Designing a minibinder against a bacterial zinc-finger domain

The surface we are looking at is made of a few beta strands, a short helix and the loops around them, with a mix of hydrophobic, polar and charged side chains. It belongs to a bacterial protein described as a transcription factor zinc-finger domain-containing protein, and our binder is 75 residues long. Nobody has measured binding here: every structure and outcome comes from a prediction model.

Here is the target: MKCPKCGTENMEVFSVRKVAVERCSSCGGIWFDARELSQLLDQDARHVASLRRGSVNVQLEGKKGFCPRDGAELLRVYSSIDHSVILDACAECRGIWLDGGEFEKLFTAPQS

And here is the starting binder: NIMKKVEEKKDGKAVLDLKDFTLYALLWKDKKGNYQFENIILLKNKPETYFLDHIKAKSLKEIERRLLKFIKEIQ

The model cannot place this binder on the target with any certainty. A script picks the mutations, and each variant is built on the incumbent, the best design so far, and compared with it.

Variant 1. We begin with W28→S in the binder's first strand and T49→I in its third, and the design ranks worse. One mutation removes a large aromatic ring and the other adds a hydrophobic side chain. With no reliable placement before or after, contacts cannot tell us why it suffers.

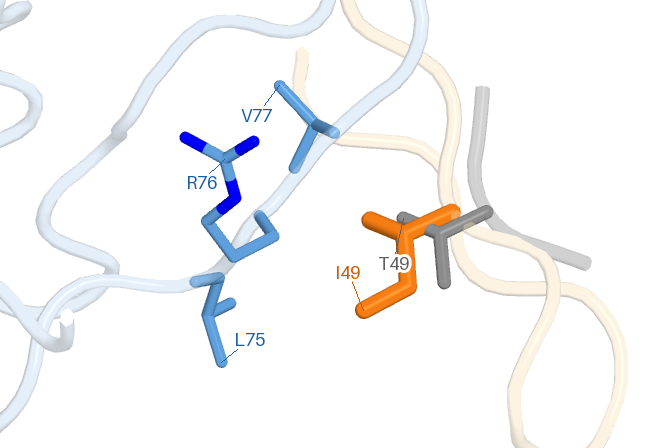
Binder T49→I near target L75, R76 and V77, with the old side chain in gray, the new one in orange and target residues in blue. In every panel, a dashed line is a polar contact in that particular model; the discussion ignores those that don't recur across predictions.

Variant 2. With I41→M, in the second strand, the ranking is essentially unchanged. A branched hydrophobic side chain becomes a flexible one, and the binder still has no settled position. The starting design remains the incumbent.

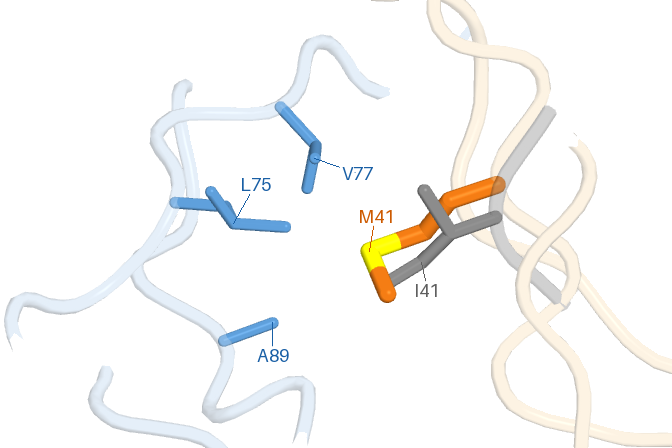
Binder I41→M, shown with target L75, V77 and A89.

Variant 3. Now take A14→G in a loop, A25→P in the first strand and L52→F in the third. This design ranks far better, and we have an interface to examine. The backbones of binder G14 and P25 hydrogen-bond to the target's R94. Binder F52 rests on a hydrophobic patch formed by target V77, L87 and I96, while its backbone pairs with target Y78 and S80, as neighboring strands do in a sheet. That pairing plausibly anchors the binder, though we cannot credit any single mutation. All three carry forward.

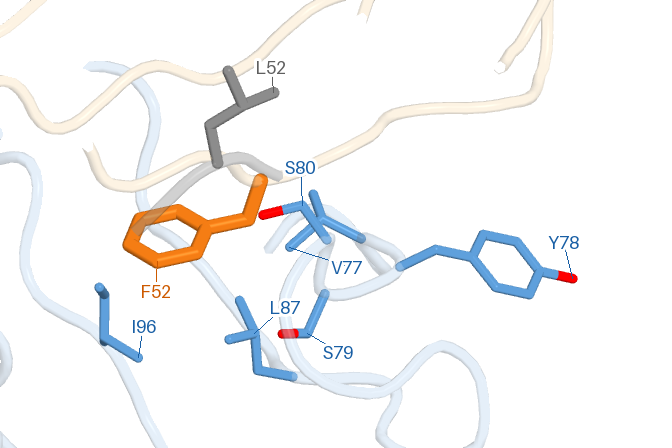
Binder L52→F beside target V77, Y78, S80, L87 and I96.

Variant 4. Combining W28→S, E38→Q in the second strand and D53→I in the loop after the third leaves predicted affinity about level. Binder S28 only grazes target R35, where tryptophan lay against both R35 and S38. Binder Q38 keeps a hydrogen bond to target S38, but I53 cannot replace the aspartate's bond to target S80. New contacts with target R35 form elsewhere and may offset the losses. We keep the incumbent.

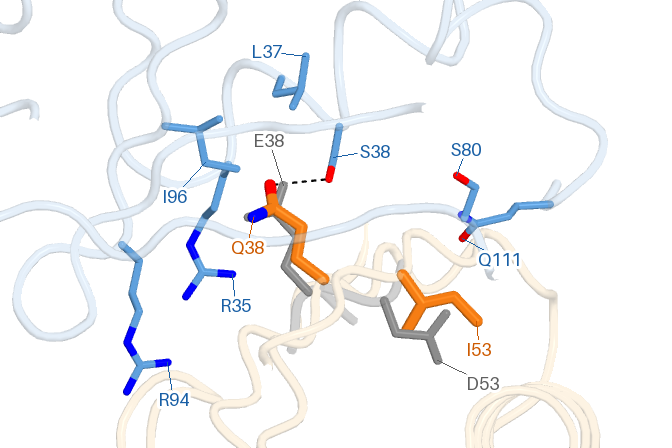
Binder E38→Q and D53→I, with target R35, S38, S80 and R94.

Variant 5. Predicted affinity is lower with G14→A, Y24→D in the first strand and Y50→F in the third. Binder D24 gains a salt bridge to target R94 but gives up the tyrosine's contact with target A91. Binder F50 stays on target V77 and loses L75, while A14 makes no lasting contact. The new charge pair, it seems, does not make up for what is lost.

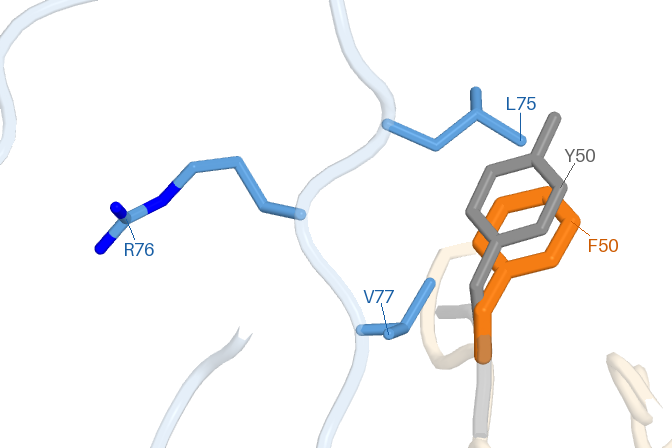
Binder Y50→F next to target L75, R76 and V77.

Variant 6. What about G14→A alone? It ranks better and becomes the incumbent, which suggests the previous setback came from the other two mutations. The backbone bond to target R94 persists, and alanine may steady the loop by being less flexible than glycine. The modelled third strand also slides by one residue: binder T49 now pairs with target Y78, and F51 takes over the hydrophobic patch from F52. Keep that shift in register in mind.

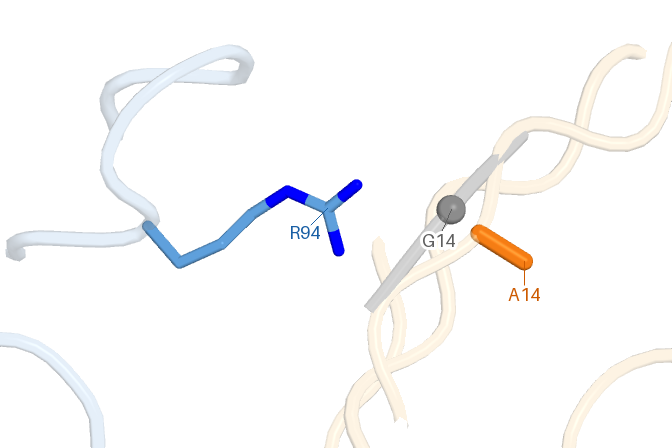
Binder G14→A beside target R94.

Variant 7. The first-strand pair P25→Y and L26→D ranks far worse. In the incumbent, the binder's P25 backbone bonds to target R94 and its L26 leans on the same arginine. Now the model cannot dock the binder convincingly at all. Losing proline's constraint or putting a charge in place of leucine could each disturb this strand, and we cannot separate the two.

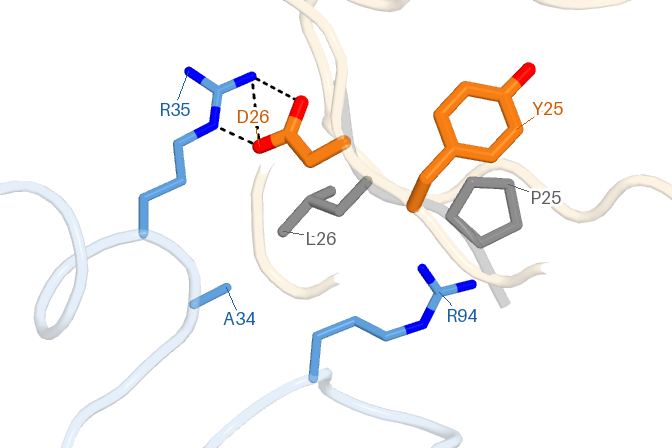
Binder P25→Y and L26→D, with target A34, R35 and R94.

Variant 8. T49→I and F51→Y, both in the third strand, give higher predicted affinity. Binder I49 keeps threonine's contact with target V77 and its pairing with Y78, and also reaches L75. Isoleucine has the branching that suits a strand, with a larger, wholly nonpolar surface. Binder Y51 covers the patch as phenylalanine did. Elsewhere, binder Q36 and H54 gain hydrogen bonds to target D42, and D53 gains one to target S80. This is our new incumbent.

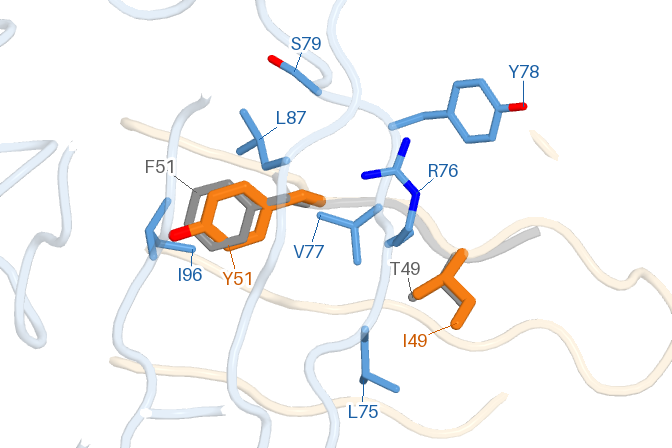
Binder T49→I and F51→Y against target L75, V77, Y78, L87 and I96.

Variant 9. Reverting just one of those, I49→T, makes the design rank worse. The threonine lies against target Y78, losing both the backbone pairing and the contacts with target L75 and V77. Here we can credit isoleucine directly, and the likely reason is its better cover of those nonpolar side chains. I49 stays.

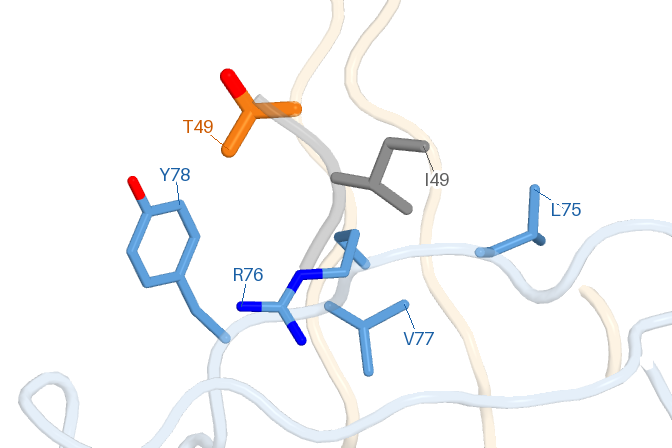
Binder I49→T, with target L75, V77 and Y78.

Variant 10. For E38→Q with Y51→R, predicted affinity comes out lower. Binder Q38 loses the glutamate's hydrogen bond to target S38. Binder R51 keeps the strand pairing and still touches target V77 and I96, but misses L87. The bond from binder Q36 to target D42 also goes. Either mutation could be responsible.

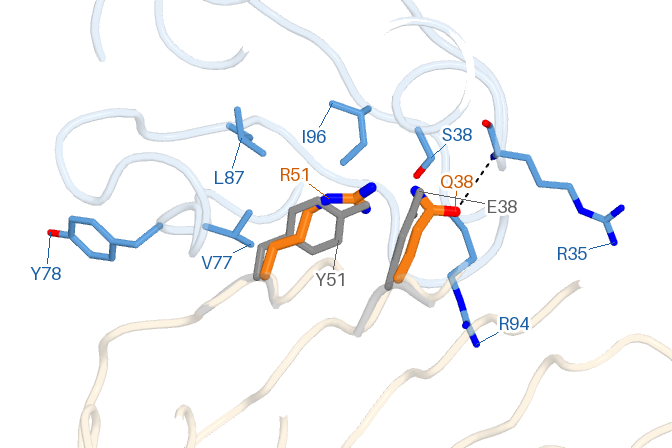
Binder Y51→R and E38→Q among target S38, V77, L87 and I96.

Variant 11. Next come Q36→R in the second strand, I49→T and F52→L, which together rank worse. Binder R36 turns a hydrogen bond with target D42 into a salt bridge, and position 52 only skims target S80 with either side chain. Binder T49 again fails to reach target L75. Since that mutation hurts by itself, it is our leading suspect.

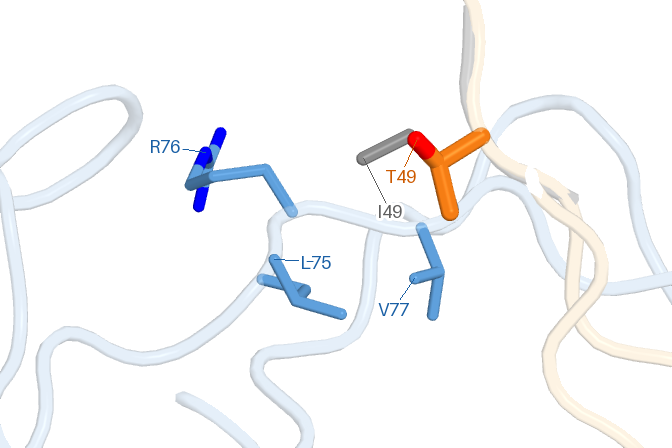
Binder I49→T alongside target L75, R76 and V77.

Variant 12. Y24→K, L26→Q and F52→L lower the predicted affinity. Binder K24 retains the backbone bond to target R94 but loses the ring's packing against A91 and R94, and Q26 merely brushes that arginine. Nonpolar surface probably suits this spot, and lysine brings a like charge. The third strand also slips back to its earlier register, with binder L52 on the hydrophobic patch.

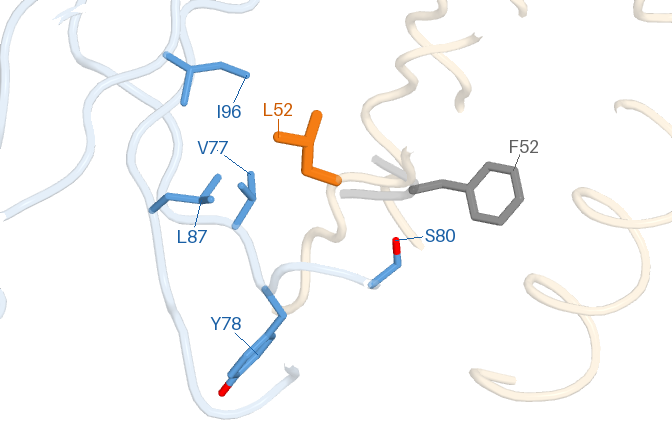
Binder F52→L, with target V77, Y78, S80, L87 and I96.

Variant 13. The design also ranks worse with I40→V in the second strand, E48→I in the loop before the third, and F52→A. The shorter binder V40 loses firm contact with target A89, and I48 no longer rests on target Y78. Binder A52 moves into the position that pairs with target Y78 and S80, but its methyl group reaches only L87 of the patch. Thinner packing may be the cost.

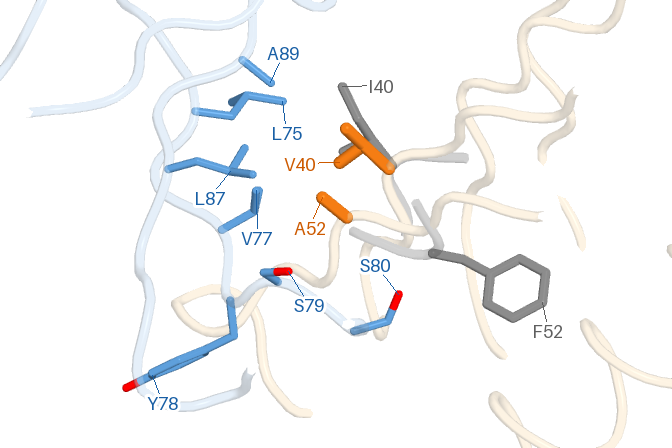
Binder I40→V and F52→A near target V77, Y78, S80, L87 and A89.

Variant 14. With W28→E, Y51→F and D53→I, predicted affinity is far lower. Binder E28 forms a salt bridge with target R35 but loses S38. Binder F51 leaves the patch and its backbone partners to lie on target Y78, and I53 gives up the aspartate's hydrogen bonds to target S79, S80 and I81. We have seen F51 occupy the patch and D53→I tolerated in other company, so the damage may lie in the combination.

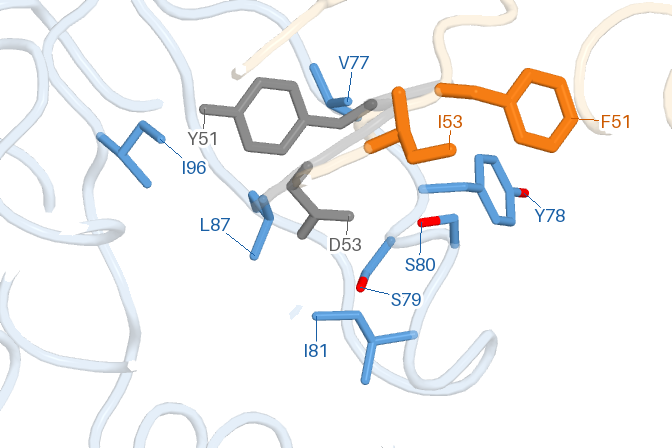
Binder Y51→F and D53→I, with target V77, Y78, S79, S80 and I81.

Variant 15. The loop mutation V15→I makes no real difference to the ranking. Both side chains hardly reach target R94, so the extra carbon probably has little to press against. The incumbent from variant 8 stands.

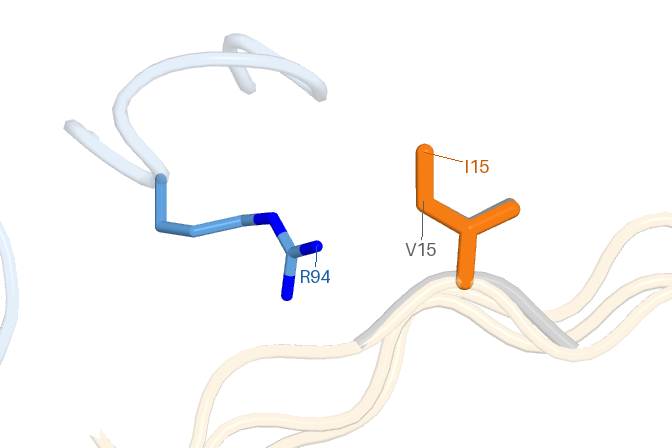
Binder V15→I near target R94.

Variant 16. Put Q36→R and Y51→R together with N39→T, in the second strand, and the design ranks better. Binder R36 makes its salt bridge to target D42, this time with I49 in place. Binder R51 keeps the strand pairing and spans target V77, L87 and I96, presumably using the nonpolar stem of its side chain. Binder T39 has no regular partner on the target, but threonine favors strands, and its neighbor I40 now reaches target L75 and A91. Both arginines have appeared in losing variants, so context matters and the credit is shared. We carry all three forward.

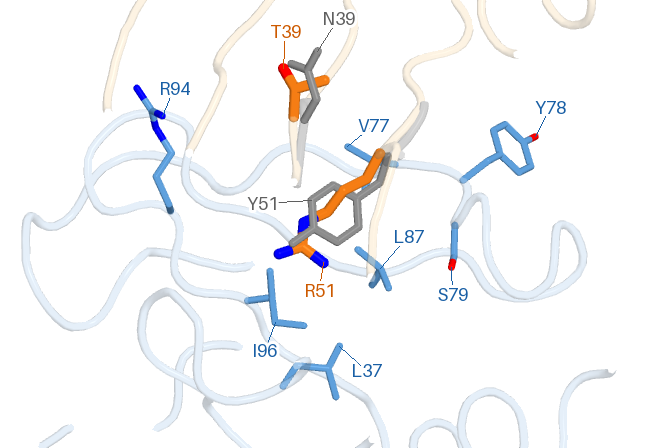
Binder Y51→R and N39→T, with target V77, Y78, L87, R94 and I96.

Variant 17. E38→R, Y50→V and R51→Q yield lower predicted affinity. Binder R38 gains contacts with target R94 and I96, though it puts one positive charge near another. Binder V50 loses the tyrosine's close fit against target Y78. Binder Q51 preserves the backbone bonds but covers only V77 of the patch. Pairing alone, we may infer, is not enough.

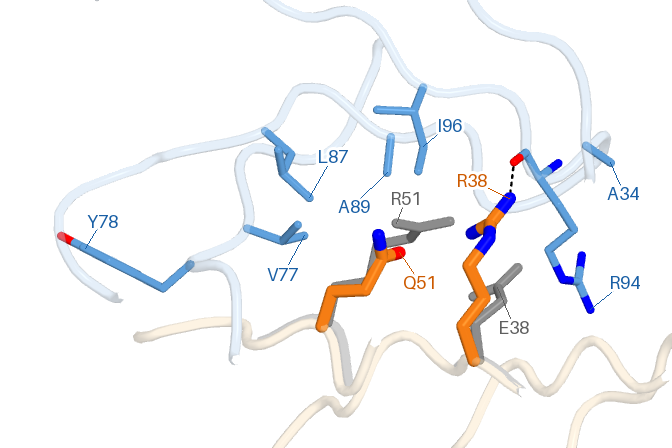
Binder R51→Q and E38→R among target V77, Y78, L87, R94 and I96.

Variant 18. After I49→L and R51→V, the design ranks about the same. Binder L49 reproduces the isoleucine's contacts with target L75, V77 and Y78. Binder V51 loses target I96 but keeps V77, L87 and the strand pairing, while binder L26 gains contacts with target A34 and R94. Both third-strand positions appear to accept more than one side chain, and the incumbent holds.

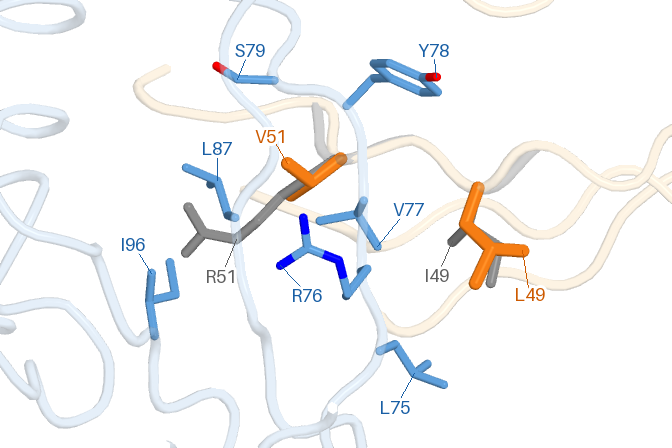
Binder I49→L and R51→V against target L75, V77, Y78, L87 and I96.

The best design overall is variant 16, which ranks far better than the start and has a confidently predicted interface. Relative to the start, it carries A25→P, Q36→R, N39→T, T49→I, F51→R and L52→F.

Here is its sequence: NIMKKVEEKKDGKAVLDLKDFTLYPLLWKDKKGNYRFETIILLKNKPEIYRFDHIKAKSLKEIERRLLKFIKEIQ

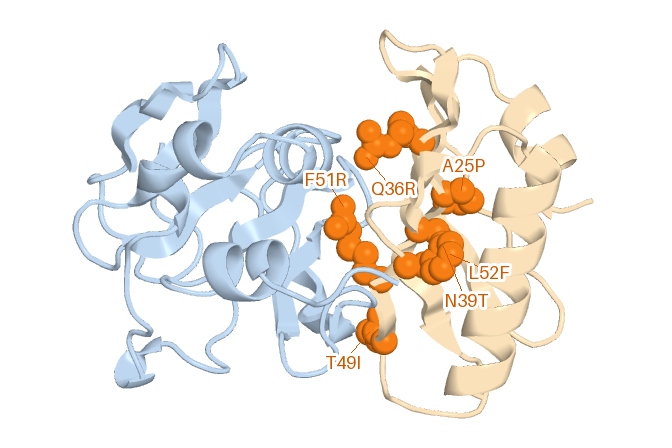
The whole final complex, with the target in pale blue, the binder in pale orange and side chains that differ from the start as orange spheres.

So what does this target want? Above all, the predictions favor a binder strand that pairs with the backbone of target Y78 and S80 and covers the hydrophobic residues alongside. Binder position 49 does best with isoleucine or leucine, reaching target L75 and V77. Position 51 calls for enough nonpolar surface to cover target V77 and L87, which an aromatic ring, valine or, in the right setting, arginine can supply.

Around that core, the predictions favor keeping binder A14, Y24 and P25, whose backbones hold target R94, and I40, which lies on target L75, A89 and A91. Binder R36 complements the charge of target D42. Binder W28 and H54 cover the target's helix region around S38, E48 and Y50 rest on target Y78, and D53 meets target S80 and I81, although several of these are tested only in combination.

The predictions argue against threonine at binder position 49, against trimming the side chains that cover the hydrophobic surface, and against replacing P25 and L26 together. They also discourage trading an aromatic ring for a salt bridge: both variants that do so, at binder positions 24 and 28 alongside other mutations, rank worse.